Nanobody mutations at the strand edge of a Vibrio KTSC domain

A tyrosine projects from a helix of the target, a KTSC domain-containing protein from Vibrio, near a lysine and an exposed beta strand. The binder, a nanobody, meets this surface with CDR3 and neighbouring framework residues. None of these binders has been made or assayed, so structures and outcomes alike are computed.

Target sequence: MLHEFVSHGEKLKVTNAGWVNSARAVYVTFTGNDGWGVSITIPESKLSEFLDDPIAQYAFIWKAKRYLGMEEPSCNTQQ

Starting nanobody: QVQLQESGGGLVQAGGSLRLSCAASGTTSSIRGTGWYRQAPGKEREFVAAIRRGGSINYADSVKGRFTISRDNAKNTVYLQMNSLKPEDTAVYYCAVNLRDSDTGDDIEYWGQGTQVTVSS

Numbering is sequential along each chain, with no antibody scheme. Every mutation is in the nanobody's CDR3 and is compared with the baseline, the best design so far.

Trial 1. I108T changes an isoleucine that rests against the target's Y67. With it, the binder likely ranks below the baseline. The complex cannot be modelled reliably, so there are no new contacts to read. Threonine is smaller and more polar, and probably makes a poorer partner for the ring.

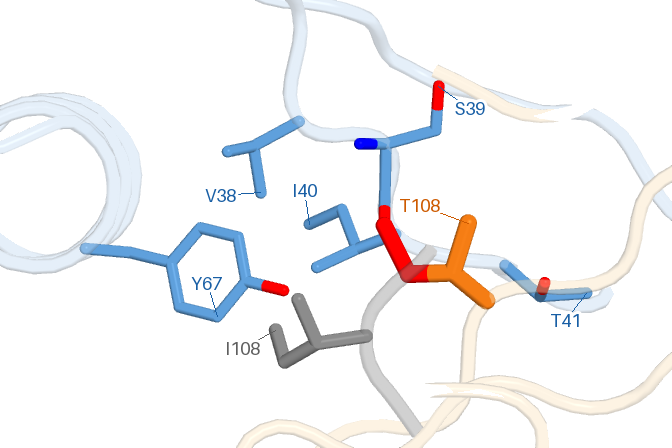
I108T, with the old side chain gray, the new one orange, and target residues V38, S39, I40, T41 and Y67 blue. These views use one predicted model apiece and draw its polar contacts as dashes; some don't hold up in repeat predictions, and the text doesn't count them.

Trial 2. D107G removes a side chain from a residue that only grazes the target's S39, I40 and T41. The predicted verdict for binding is impairment, and the binder's placement becomes uncertain. Such light contacts explain little, but glycine may loosen the loop beside the target strand.

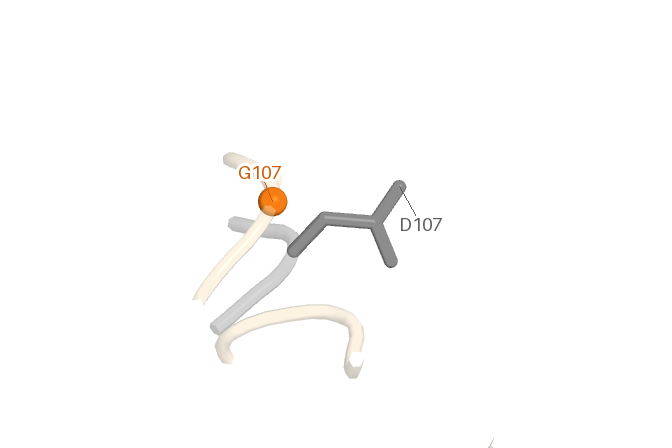
D107G, with no target residue near enough to be drawn.

Trial 3. E109L replaces a glutamate that lies against the target's Y27 and makes a backbone hydrogen bond with its S39. The change is predicted to reduce affinity. No dependable binding mode emerges, and since leucine could make the same backbone bond, the cause is unclear.

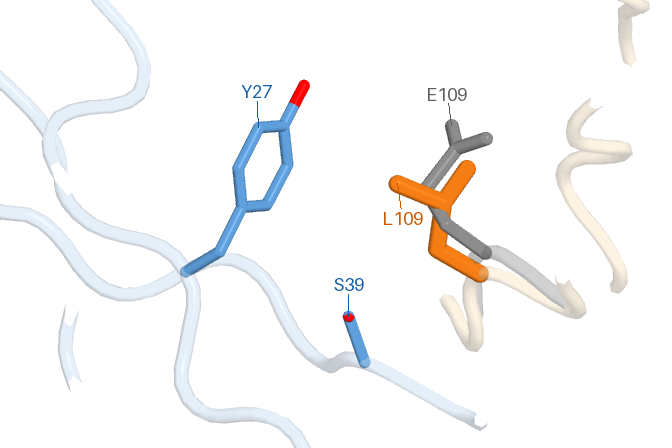
E109L beside target Y27 and S39.

Trial 4. L99N puts an amide where a leucine leans on the target's Y67. On this target it is a probable impairment, with no trustworthy model of the complex. The ring presumably favors leucine's larger, nonpolar surface.

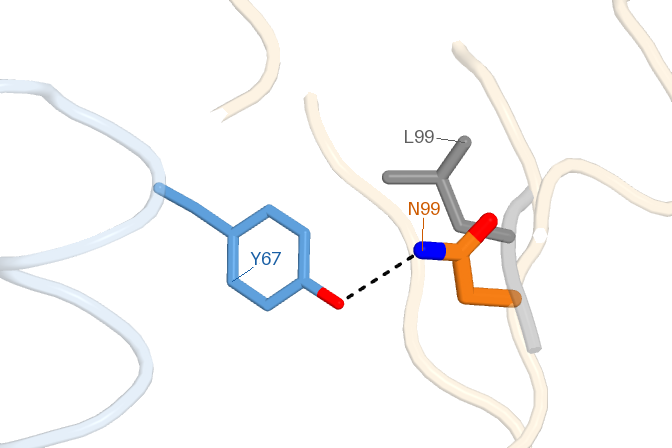
L99N beside target Y67.

Trial 5. D106I exchanges an aspartate lying against the target's I40 for another isoleucine. The binder likely ranks below the baseline, and its position on the target is unresolved. Matching one hydrophobe with another seems not to make up for what the aspartate supplies.

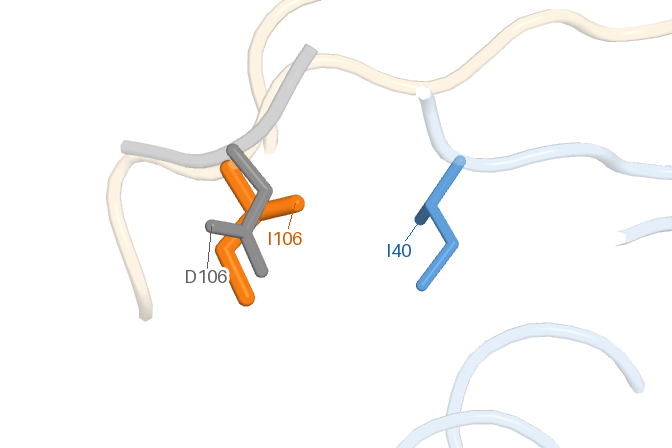
D106I beside target I40.

Trial 6. D106N keeps the shape of that same aspartate beside target I40 but removes its charge. The expected verdict is impairment, again without a reliable complex. Because the two side chains are so alike in size, I suspect that the carboxylate itself matters.

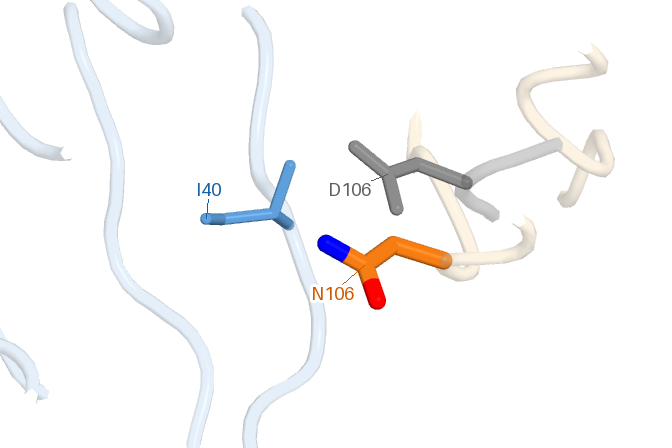
D106N beside target I40.

Trial 7. D101N neutralizes an aspartate that lies along the target's K63, forms a salt bridge with it, and hydrogen bonds to target Y67. This is a predicted loss of affinity, and the binder no longer docks convincingly. Asparagine can hydrogen bond but cannot form an ion pair, which points to the lost salt bridge.

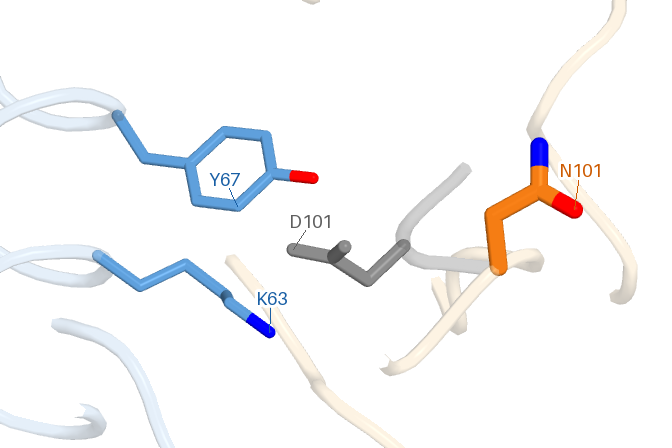
D101N beside target K63 and Y67.

Trial 8. Y110V shrinks a tyrosine that sits against the target's W36, V38, Y67 and L68. It is a probable improvement and becomes the baseline. Valine only brushes target G37, V38, Y67 and L68. Elsewhere, binder V2 gains a backbone hydrogen bond with target Y67, while binder Y37 loses its hydrogen bond to target Y27. Perhaps the large ring was crowding the interface, and its removal lets the nanobody's N-terminus settle against the helix.

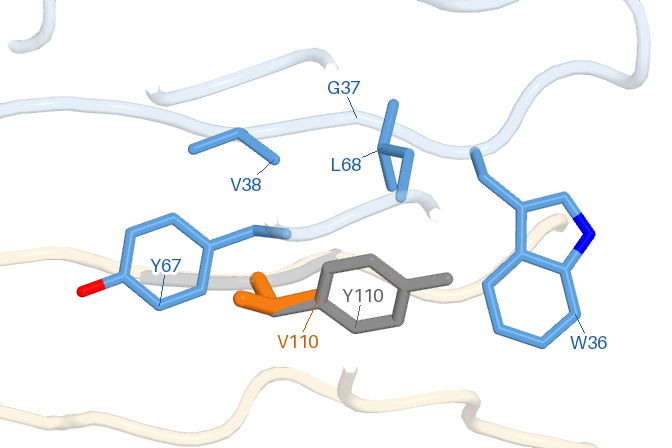
Y110V among target W36, G37, V38, Y67 and L68.

Trial 9. D106I is now made on the Y110V baseline, where the aspartate still contacts target I40. The binder likely ranks below that baseline. The isoleucine hardly reaches I40, binder D107 loses a backbone hydrogen bond with target T41, and binder I108 comes away from I40. The aspartate appears to help hold this stretch of loop against the strand.

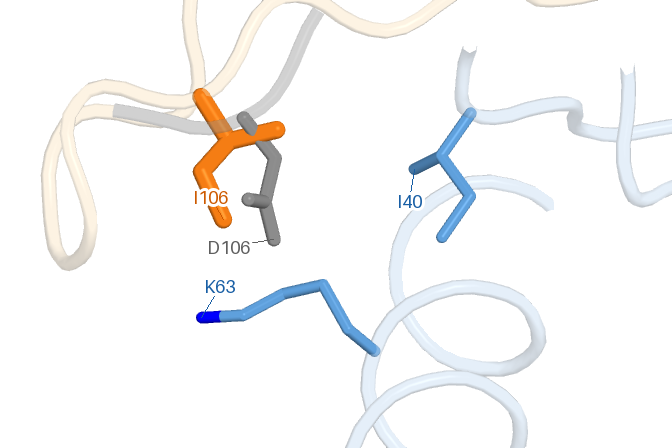
D106I beside target I40 and K63.

Trial 10. T104D adds a negative charge where a threonine just skims the target's K63. The predicted verdict is improvement, and Y110V/T104D becomes the baseline. The aspartate forms a salt bridge with K63. A lysine's ammonium group can engage several carboxylates, so this bridge plausibly reinforces the one from binder D101.

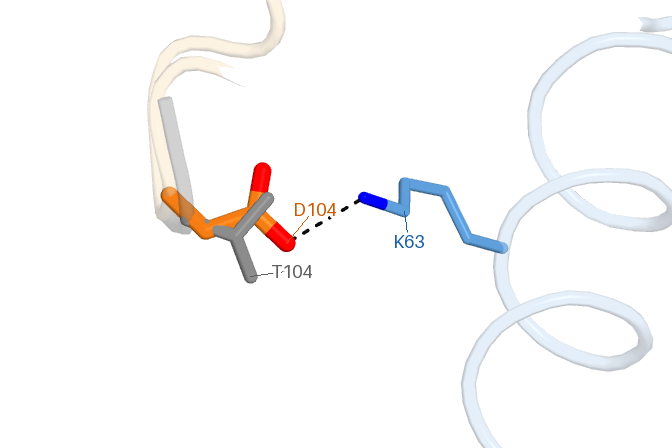
T104D beside target K63.

Trial 11. E109K reverses the charge of the glutamate that touches target Y27 and pairs its backbone with target S39. The change is predicted to be about neutral for affinity and is not kept. Lysine preserves both interactions, although binder Q1 loses contact with target G69. The sign of the charge alone seems to matter little here.

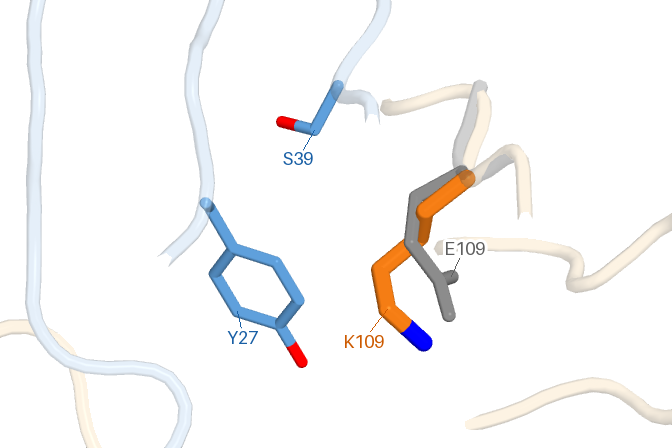
E109K beside target Y27 and S39.

Trial 12. L99T shortens the leucine resting on the target's Y67. This is a probable impairment. Threonine makes only glancing contact with the ring, binder V2 loses its backbone bond to Y67, and binder Q1 leaves target G69. Taken with L99N, this suggests that leucine's reach and hydrophobicity steady this side of the interface.

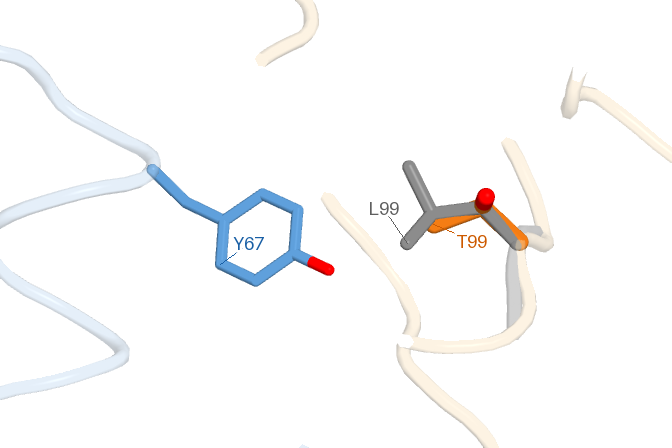
L99T beside target Y67.

Trial 13. E109S trims the glutamate beside target Y27 and S39 to a small, neutral side chain. The binder likely ranks above the baseline, so Y110V/T104D/E109S is carried forward. Serine keeps the backbone bond to S39 and gives up the contact with Y27. The contacts do not account for the gain, though serine may simply be easier to accommodate.

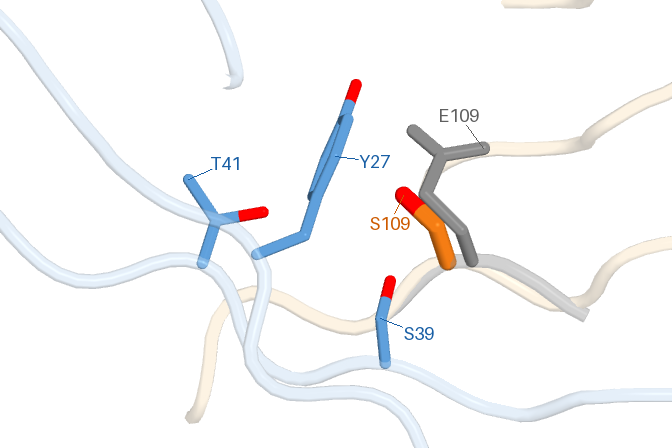
E109S beside target Y27, S39 and T41.

Trial 14. S109D puts a short carboxylate in place of that serine, whose contact is the backbone bond to target S39. The computed verdict is a large impairment. The bond survives, but binder W111 no longer lies against target Y27. Glutamate was tolerated, so the trouble may be a charge held close to the backbone, disturbing the nearby rings.

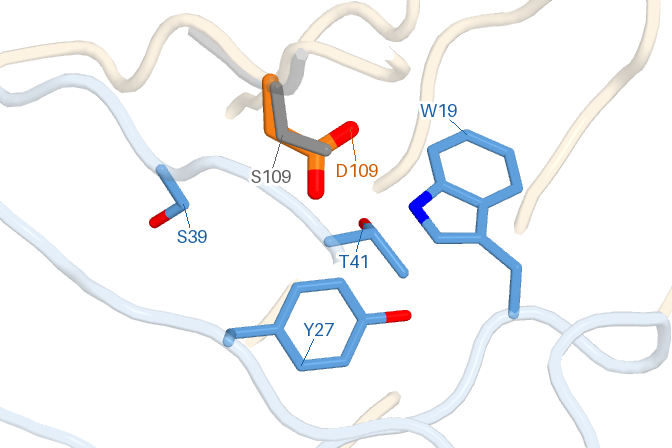
S109D near target W19, Y27, S39 and T41.

Trial 15. S109R installs a long, basic side chain at the same position opposite target S39. Predicted affinity falls sharply. Arginine keeps the backbone bond and adds a hydrogen bond to target Y27, yet binder W111 parts from Y27 and binder D106 from target I40. Since lysine matched glutamate, the bulky guanidinium is a likelier cause than positive charge. Its new bond apparently costs more in packing than it returns.

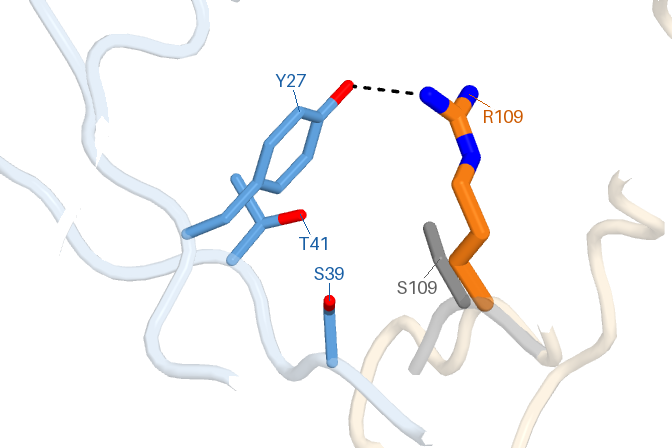
S109R beside target Y27, S39 and T41.

Trial 16. D104Q replaces the aspartate bridging to the target's K63 with a longer, neutral amide. It is a probable impairment, and a large one. Glutamine finds no lasting target contact, and new contacts of binder I108 with K63 and binder V110 with target Y67 do not compensate. Aspartate outranks both threonine and glutamine, which argues for charge pairing.

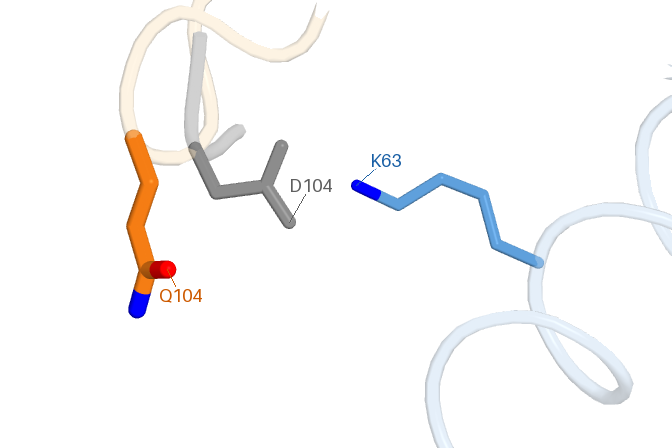
D104Q near target K63.

Trial 17. I108F enlarges the isoleucine that now touches both I40 and Y67 of the target. The binder likely ranks far below the baseline. Phenylalanine keeps Y67 but loses I40. Binder D101 loses its hydrogen bond to Y67, and binder D107 its backbone bond and packing with target T41. Binder Y37 and W111 gain packing against target Y27 and S39, respectively. The ring probably pries the loop away, and with I108T this suggests a need for a medium-sized aliphatic residue.

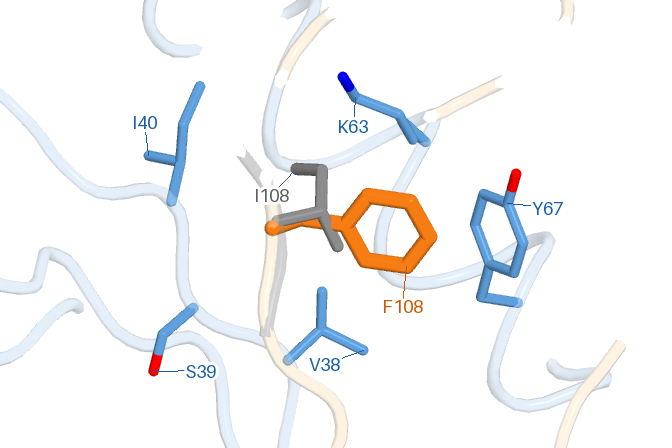
I108F among target V38, S39, I40, K63 and Y67.

Trial 18. D101Y puts an aromatic ring in place of the aspartate linking target K63 and Y67. The predicted verdict is severe impairment, with no credible arrangement of the complex. Like asparagine, tyrosine forfeits the salt bridge, and its bulk may add to the damage.

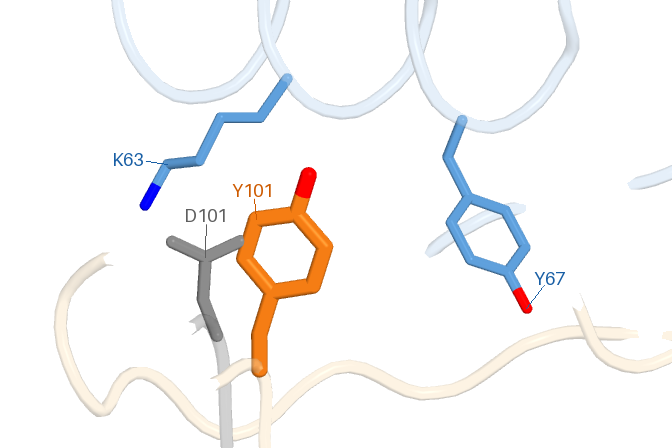
D101Y beside target K63 and Y67.

The best design overall is T104D/E109S/Y110V. It is predicted to bind far better than the starting nanobody, and its interface is modelled with confidence.

Final nanobody: QVQLQESGGGLVQAGGSLRLSCAASGTTSSIRGTGWYRQAPGKEREFVAAIRRGGSINYADSVKGRFTISRDNAKNTVYLQMNSLKPEDTAVYYCAVNLRDSDDGDDISVWGQGTQVTVSS

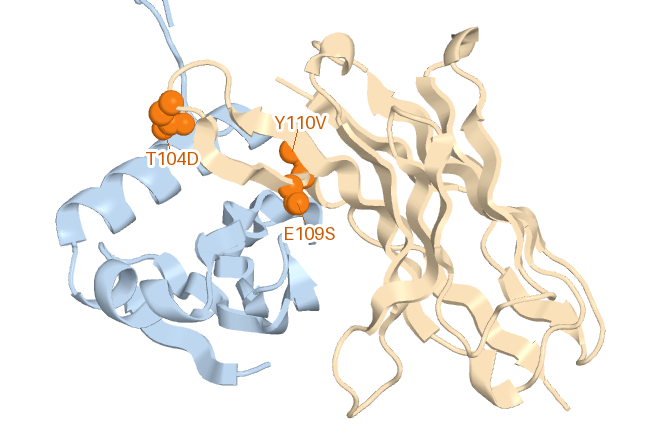
The final complex, with the target pale blue, the binder pale orange, and side chains that differ from the start as orange spheres.

For this target, the predictions favor acidic side chains around its K63. Binder D101, D104 and D106 all form salt bridges to it in the final model, and every uncharged replacement for them fares worse. The target's Y67 is best served by aliphatic partners, binder L99 and I108, with the latter also reaching target I40. At binder position 110, valine is preferred to tyrosine.

The exposed strand calls for backbone pairing: binder D107, S109 and W111 bond to target T41, S39 and G37, respectively. W111, never mutated, also lies against target Y27, while framework L4 and Q113 meet target W36. Serine is the best residue tried at binder position 109.

The models advise against glycine at binder position 107, smaller polar residues at 99 and 108, phenylalanine at 108, and leucine, aspartate or arginine at 109. A new contact is not favored when it comes at the expense of the strand pairing or the packing around it.